# Mutations at the interface between a nanobody and a DUF4426 protein

The target was a DUF4426 domain-containing protein from Gammaproteobacteria.

Target sequence: MSKFFLVNLIASIMLFSLPSQAEQKAQLGNYEVHYVAFNSTFIPAEVAKIYGLQRSRYNGLINITVLDSKSANKTPVAVNISGTARNLIGNQKNLEFKEIREGESIYYIAELRHSNEETFRFKLTIDDGKSQQLLEFQQKFYVD

Starting nanobody, numbered sequentially along the chain: EVQLVESGGGLVQAGGSLRLSCVASGITYPPTFMAWYRQPPGNERDWVATILGTRTFYADSVKGRFTVSRDNAKNTLYLQMNSLEPEDTATYYCWDLLRQIWGQGTLVTVSS

Computed backbone of the complex, before any changes:
């Protein structure tokens, strides 16, 4: 019994190599906009299949969530999202966002093919049918 | 800042049950895409279960014994583990898929 606890303690010290990524947010007009980018290989295969996402170490995902900051519960808002990703040498890619609804949540996920250590500048237009807001951010991607 | 905190791990005899909790704090909207992973001693992190809105998915090794669920009012993800086996010994992590945040883990030890 003590041997199992010692082995378990040693294994608990063994490192896990999780990427250090965090969701960010921006206040844009009346909206709180959350955005995060990550490698598609972090999506379970069953989830990727359901939503038609390609899992590849060369394929990144960008998730956008738009909340009405004026509502009491920051209600999710359905929007049209369009935009581009431009790398540091000037190559530009157009992004296609898929709307995913689960329960009361609304997510917008786009795919972006990338090389190792490639940095993209994103310029996204968020259109609620009455006004447009611009979201800009940078993200570096890695090939694991 | 969003944080995930697991609890409910411990030492249990084979055939026993445990319920793990993962509380999300610092969020403004409930996490919808959540998963449990586990890392057995000296091994790679393995997928255990996923909840995707109201849909649930399980690894073959735990199907029929484990149940993932969530309580949106408490921002809490649960893993009910029944008929535990020594091979279930691991550190269990919750993961918010779309925020890309891991918890710090809770240790489960199943003795024979």
């Amino acid at each position: 019994m003590s041997k199992f606890f010692l082995v378990n303690l040693i294994a608990s010290i063994m490192l896990f190599s999780l990427p250090s990524q965090a969701e960010q947010k921006a206040q844009l007009g009346n909206y709180e906009v959350h955005y995060v980018a990550f490698n598609s290989t972090f999506i379970p295969a069953e989830v990727a299949k359901i939503y038609g996402l390609q899992r590849s170490r060369y394929n990144g995902l960008i998730n956008i969530t738009v909340l009405d900051s004026k509502s009491a519960n920051k209600t999710p808002v359905a929007v049209n999202i369009s935009g581009t990703a431009r790398n540091l040498i000037g190559n530009q890619k157009n992004l296609e966002f898929k709307e995913i609804r689960e329960g009361e949540s609304i997510y917008y996920i786009a795919e972006l093919r990338h090389s190792n250590e490639e940095t993209f500048r994103f310029k996204l237009t968020i259109d609620d049918g009455k006004s447009q807001q611009l979201l800009e951010f940078q993200q570096k991607f890695y090939v694991d | 800042e969003v944080q995930l905190v697991e609890s409910g791990g411990g030492l249990v005899q084979a055939g026993g049950s445990l319920r793990l909790s993962c509380v999300a704090s610092g969020i403004t909207y409930p996490p919808t895409f959540m998963a449990w992973y586990r890392q057995p001693p000296g091994n790679e992190r393995d997928w255990v279960a996923t909840i995707l809105g109201t849909r649930t998915f399980y690894a073959d090794s735990v199907k029929g014994r484990f149940t993932v669920s969530r309580d949106n009012a408490k921002n809490t993800l649960y893993l009910q583990m029944n008929s535990l086996e020594p091979e279930d010994t691991a550190t269990y992590y919750c993961w918010d898929l779309l925020r890309q945040i891991w918890g710090q883990g809770t240790l489960v030890t199943v003795s024979s």

All structures were predicted, and every binding outcome was inferred from them rather than measured.

## CDR1 and the arginine of CDR2

The first variant combined Y29G and R55N. In the starting design, the initial baseline, binder Y29 hydrogen-bonded to target E23 and lay against H34 and L67. Binder R55 touched target I50, hydrogen-bonded to Y51 and formed a salt bridge with E102. Under these mutations, predicted binding was far worse. Neither new residue held a lasting contact, and the nanobody shifted. Both were probably too short to reach the former partners, although their effects could not be separated.

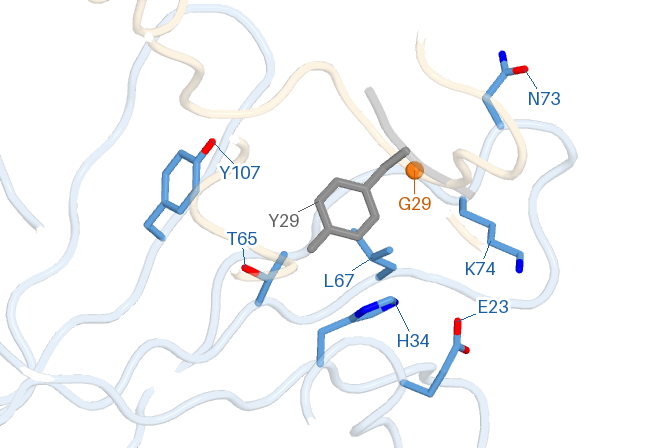
Y29G, with the old side chain in gray, the new residue in orange, and target residues including E23, H34 and L67 in blue. In every panel, a dashed line is a polar contact in that particular model; the text counts only contacts that most of the models share.

T32W replaced a binder threonine that hydrogen-bonded to target S105 and Y107. With this mutation, the modelled complex seemed about as tightly bound, and the baseline stood. Tryptophan rested against the same residues without those bonds, while binder Y29 lost its hydrogen bond to target E23. Broader packing may have offset the lost polar interactions.

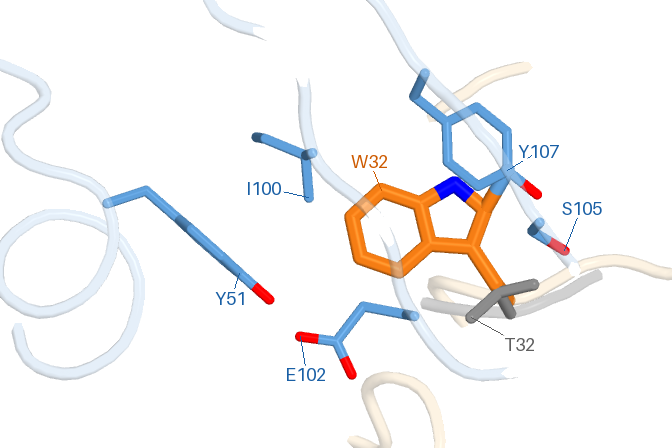
T32W beside target E102, S105 and Y107.

Y29R exchanged the tyrosine contacting target E23, H34 and L67 for arginine. This mutation was predicted to hurt binding. Arginine formed a salt bridge with E23, hydrogen-bonded to H34 and still touched L67, so the contacts did not explain the decline. A rigid ring may have suited this surface better than a flexible, charged chain.

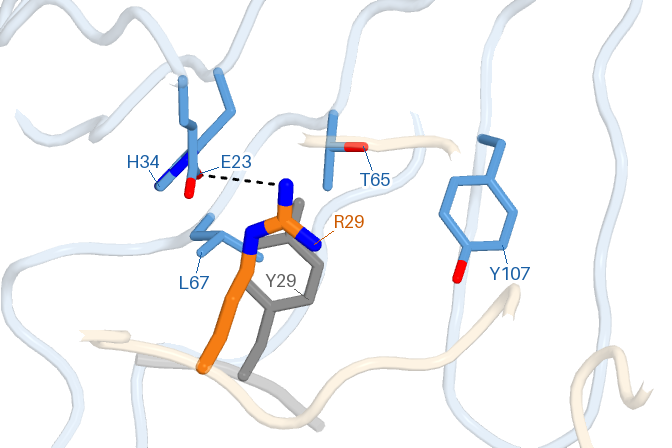
Y29R beside target E23, H34 and L67.

Y29R was next paired with R55Q, altering both that tyrosine and the arginine that reached target I50, Y51 and E102. Introducing the pair gave much looser predicted binding. The nanobody could not be placed reliably, leaving no contacts to interpret. Since Y29R alone had cost less, losing the charge and reach of R55 probably added to the damage.

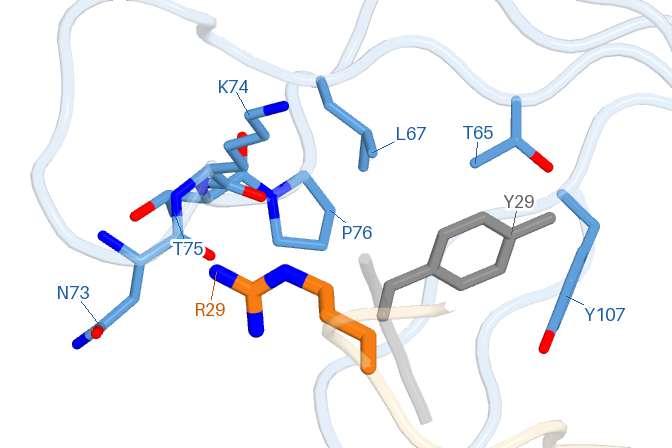
Y29R, with the variant overlaid on the earlier design's pose, near target T65, L67 and Y107.

## CDR3 and the hydrophobic residues of CDR2

L98I altered a CDR3 leucine that lay against target Y107. The variant's affinity was estimated to be close to that of the baseline, which was retained. Isoleucine only grazed target V36, N63 and T65, while the binder's N-terminus gained contacts with target S20 and E23. Small gains and losses may have cancelled.

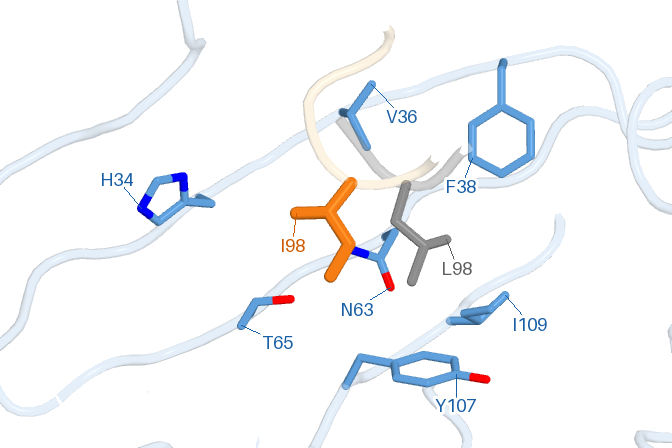
L98I among target V36, N63, T65 and Y107.

L98F replaced the same leucine, beside target Y107, with an aromatic residue. When introduced into the binder, it improved predicted binding, and this variant became the baseline. Phenylalanine kept the Y107 contact and also reached target F38 and N63, suggesting that its broad ring filled this partly aromatic patch better. The nanobody also moved, and binder V2 gained a backbone hydrogen bond with target Q21.

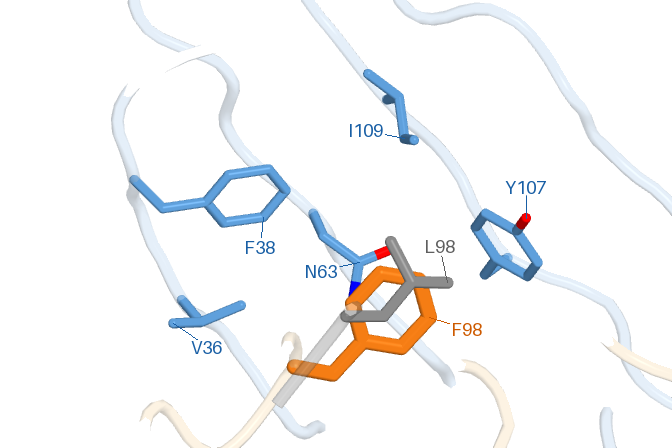
L98F among target F38, N63 and Y107.

F57R changed a CDR2 phenylalanine that covered E46, V47 and I50 on a target helix. Under this mutation, computed binding was far worse. Arginine touched only E46, with no salt bridge, and the binder was repositioned. The nonpolar V47 and I50 apparently needed a hydrophobic partner more than E46 needed an opposite charge.

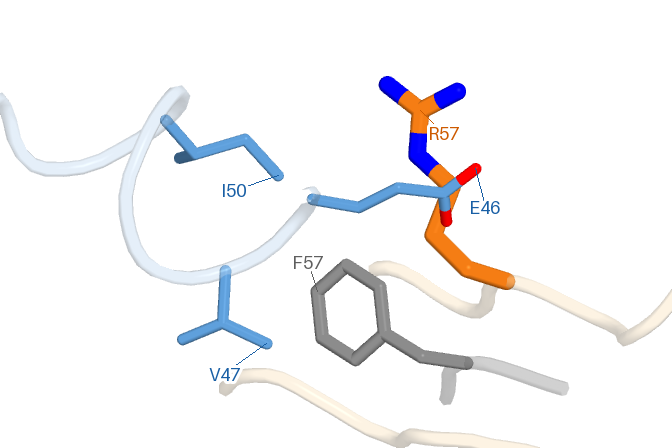
F57R beside target E46, V47 and I50.

L52Y and F98D were introduced together. Binder L52 had contacted target Y51 and E102, and binder F98 had met target F38, N63 and Y107. With both mutations, the modelled complex seemed much more loosely bound. In an altered pose, tyrosine lay against target Y51 and Y107, while aspartate merely brushed V36. A short, charged group probably suited the aromatic patch poorly, though the bulkier tyrosine may also have contributed.

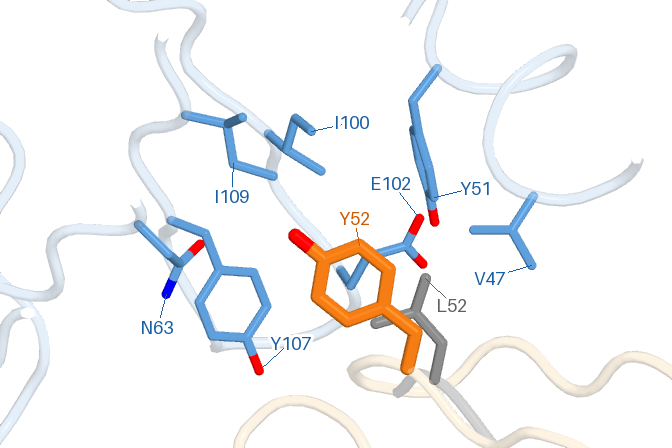
L52Y near target Y51, E102 and Y107.

## CDR1 and CDR2 along the target's strands and helix

The next variant carried T32W and L52I. Binder T32 had hydrogen-bonded to target S105 and touched Y107, while binder L52 met target Y51 and E102. This pair was predicted to help binding, and both mutations joined L98F in the baseline. The pose adjusted, with tryptophan spanning target T65, P76 and S105, isoleucine contacting V47 and E102, and binder Y29 regaining its hydrogen bond to target E23. Because T32W had been neutral in the starting design, the gain may have come from L52I or from the mutations acting together.

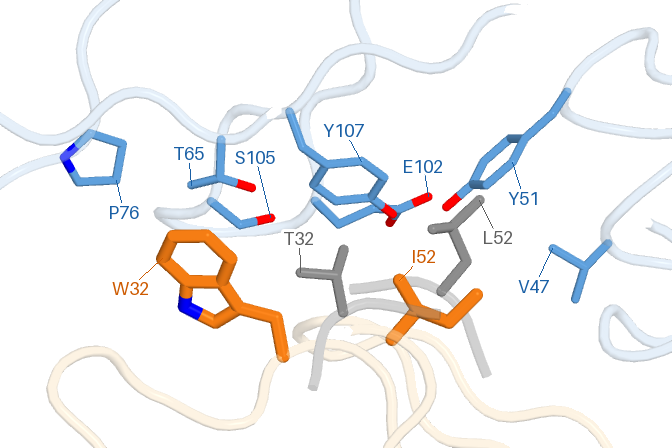
T32W and L52I with target V47, T65, P76, E102 and S105.

W32N and R55K altered the tryptophan lying across target T65, P76 and S105 and the arginine paired with target E102. Introducing them gave looser predicted binding. Lysine preserved the salt bridge, whereas asparagine hydrogen-bonded to target S105 and touched Y107 but did not reach T65 or P76. The binder shifted, and its Y29 lost contact with target E23. Reduced bulk at position 32 was a plausible cause, though it was not tested alone.

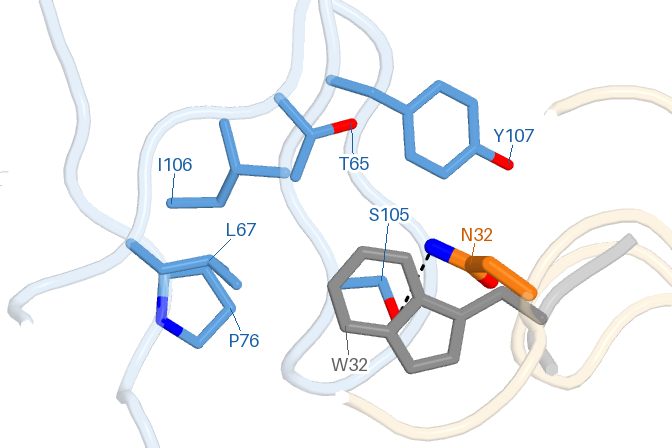
W32N near target T65, P76, S105 and Y107.

R55K was then combined with F57Y, at the binder positions that bridged to target E102 and covered target E46, V47 and I50. This variant's affinity was estimated to be near that of the baseline, and it was not adopted. Lysine again held the salt bridge, and tyrosine retained E46 and V47. Conserving the charge and the ring seemed sufficient, which also pointed to W32N as the likelier cause of the preceding loss.

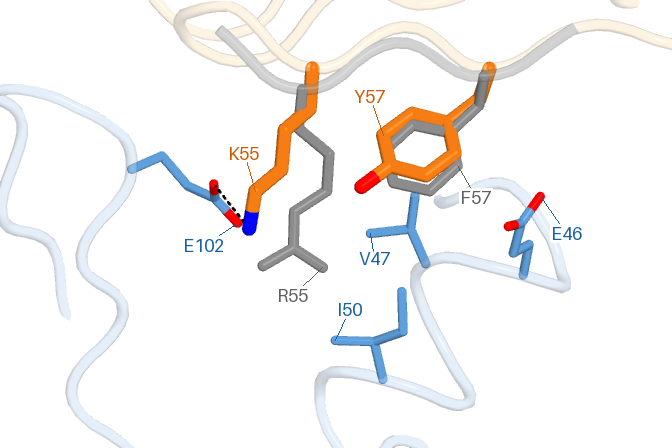
F57Y and R55K with target E46, V47, I50 and E102.

T28E and G53N replaced a threonine that hydrogen-bonded to target E32 and a glycine that scarcely reached target E102. When introduced together, they improved predicted binding, and both were carried into the baseline. Glutamate formed a salt bridge with target K25, despite lying near the like-charged E32. Asparagine hydrogen-bonded to the backbone of target E102. Elsewhere, binder W32 gained contact with target Y107, and binder W102 with target F42. Either new polar interaction, or both, could have accounted for the gain.

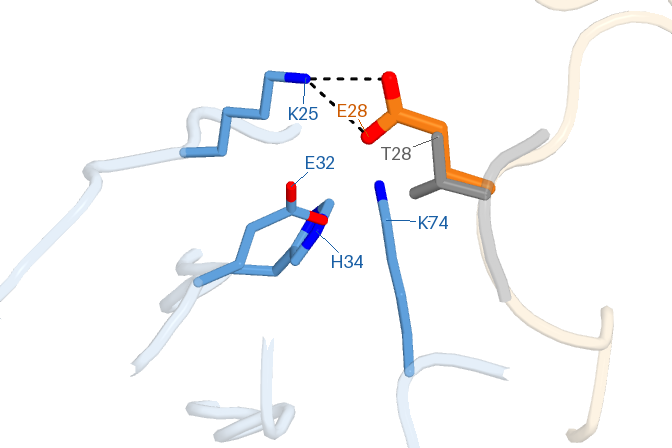
T28E beside target K25, E32 and H34.

## Contacts across the CDR loops

Y29N and N53H changed the tyrosine contacting target E23, H34 and L67 and the asparagine bonded to the backbone of target E102. Under this pair, predicted binding was far worse. The nanobody moved, leaving its N29 against target S105 and its H53 only skimming target E102 and G103. Binder W32 also lost target T65, P76 and Y107. The replaced residues may therefore have helped to hold both loops in register.

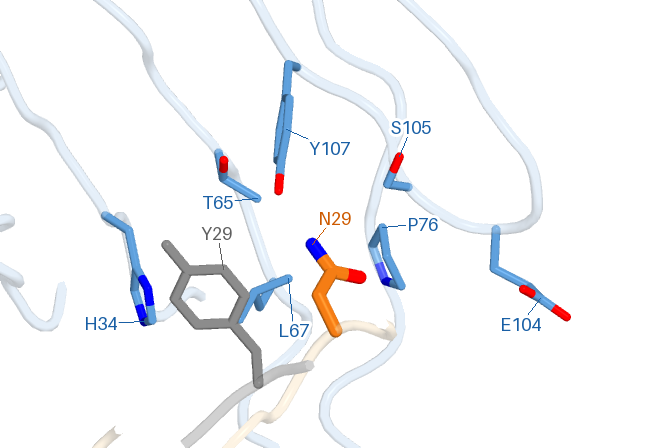
Y29N near target H34, L67 and S105.

F98I substituted a branched side chain for the ring resting on target N63 and Y107. With this mutation, the modelled complex seemed far more loosely bound. Isoleucine touched the same residues, so local contacts did not explain the result. However, binder W32 lost target T65 and P76, and binder N53 lost its hydrogen bond to target E102, suggesting that the ring had helped to seat the other loops.

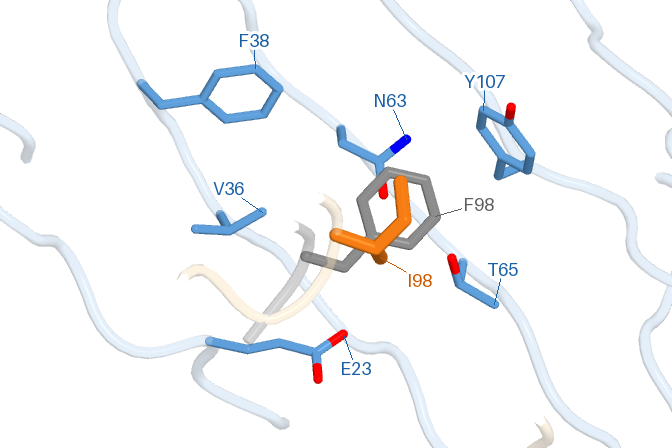
F98I among target F38, N63 and Y107.

T54G removed a CDR2 side chain that made no persistent contact with the target. It was predicted to leave binding essentially unchanged, and the baseline was kept. Glycine did not engage the target either, consistent with a position that contributed little to the interface.

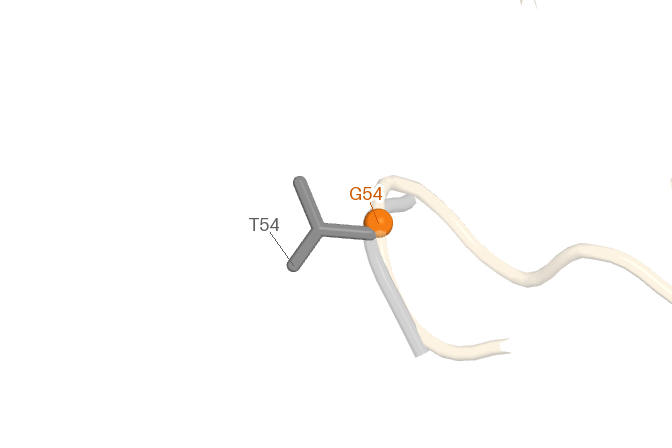
T54G, with no target residue close enough to be drawn.

W32L and R55I replaced the tryptophan covering target T65, P76, S105 and Y107 and the arginine that touched target I50 and paired with E102. Introducing both gave much looser predicted binding. No dependable bound arrangement emerged, so new contacts could not be assigned. Losing a broad ring and a complementary charge at once was a likely explanation.

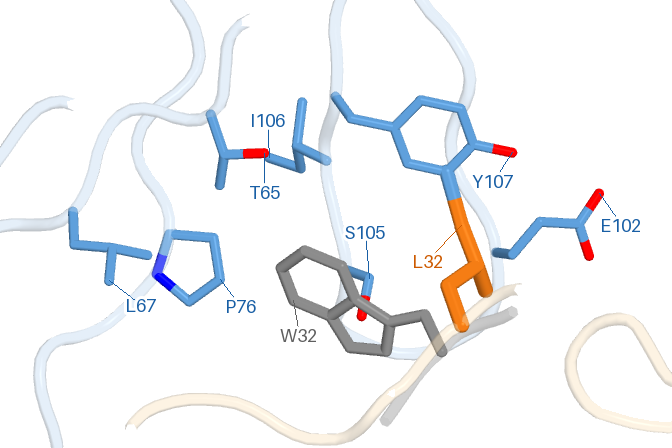
W32L near target T65, P76, S105 and Y107.

N53P and L97F altered the asparagine bonded to the backbone of target E102 and a CDR3 leucine lying against target F38 and F42. The variant's affinity was estimated to be lower than that of the baseline. Proline touched target E102, S105 and Y107 but could not donate a hydrogen bond, and phenylalanine met target F42, I43 and P44 while leaving F38. Binder R55 lost its salt bridge, and binder W95 its contact with target F42. Either mutation may have displaced its neighbours.

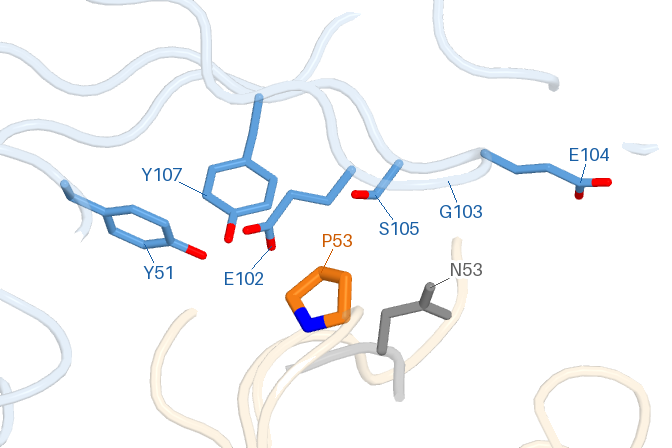
N53P near target E102, S105 and Y107.

## The interface as a whole

The best design carried T28E, T32W, L52I, G53N and L98F, and was predicted to bind far better than the starting nanobody.

Final sequence: EVQLVESGGGLVQAGGSLRLSCVASGIEYPPWFMAWYRQPPGNERDWVATIINTRTFYADSVKGRFTVSRDNAKNTLYLQMNSLEPEDTATYYCWDLFRQIWGQGTLVTVSS

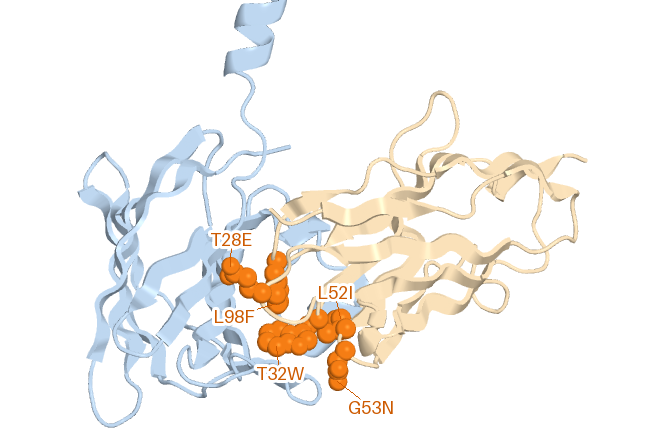
The final complex, with the target in pale blue, the binder in pale orange and the side chains that differ from the start as orange spheres.

The predictions favored aromatic side chains in each binder loop: tyrosine at 29 against target E23, H34 and L67, a ring at 57 over the helix bearing target V47, and phenylalanine at 98 against target N63 and Y107. Single mutations supported each of these preferences. Tryptophan at 32 was favored alongside isoleucine at 52 and F98. Binder F33, W47, W95, L97, Q100 and W102 covered the largely hydrophobic target surface between V36 and V47, although none was tested individually.

Around this packing, the predictions favored complementary polar groups on the binder: a positive charge at 55 for target E102, an acid at 28 for target K25, and a hydrogen-bond donor at 53 for the E102 backbone. These preferences rested on paired mutations and were less certain. Position 54 tolerated glycine. The changes to avoid, according to the predictions, were replacing the interface rings with small, aliphatic or charged residues and, at least in the combinations tried, neutralizing position 55 or placing histidine or proline at 53.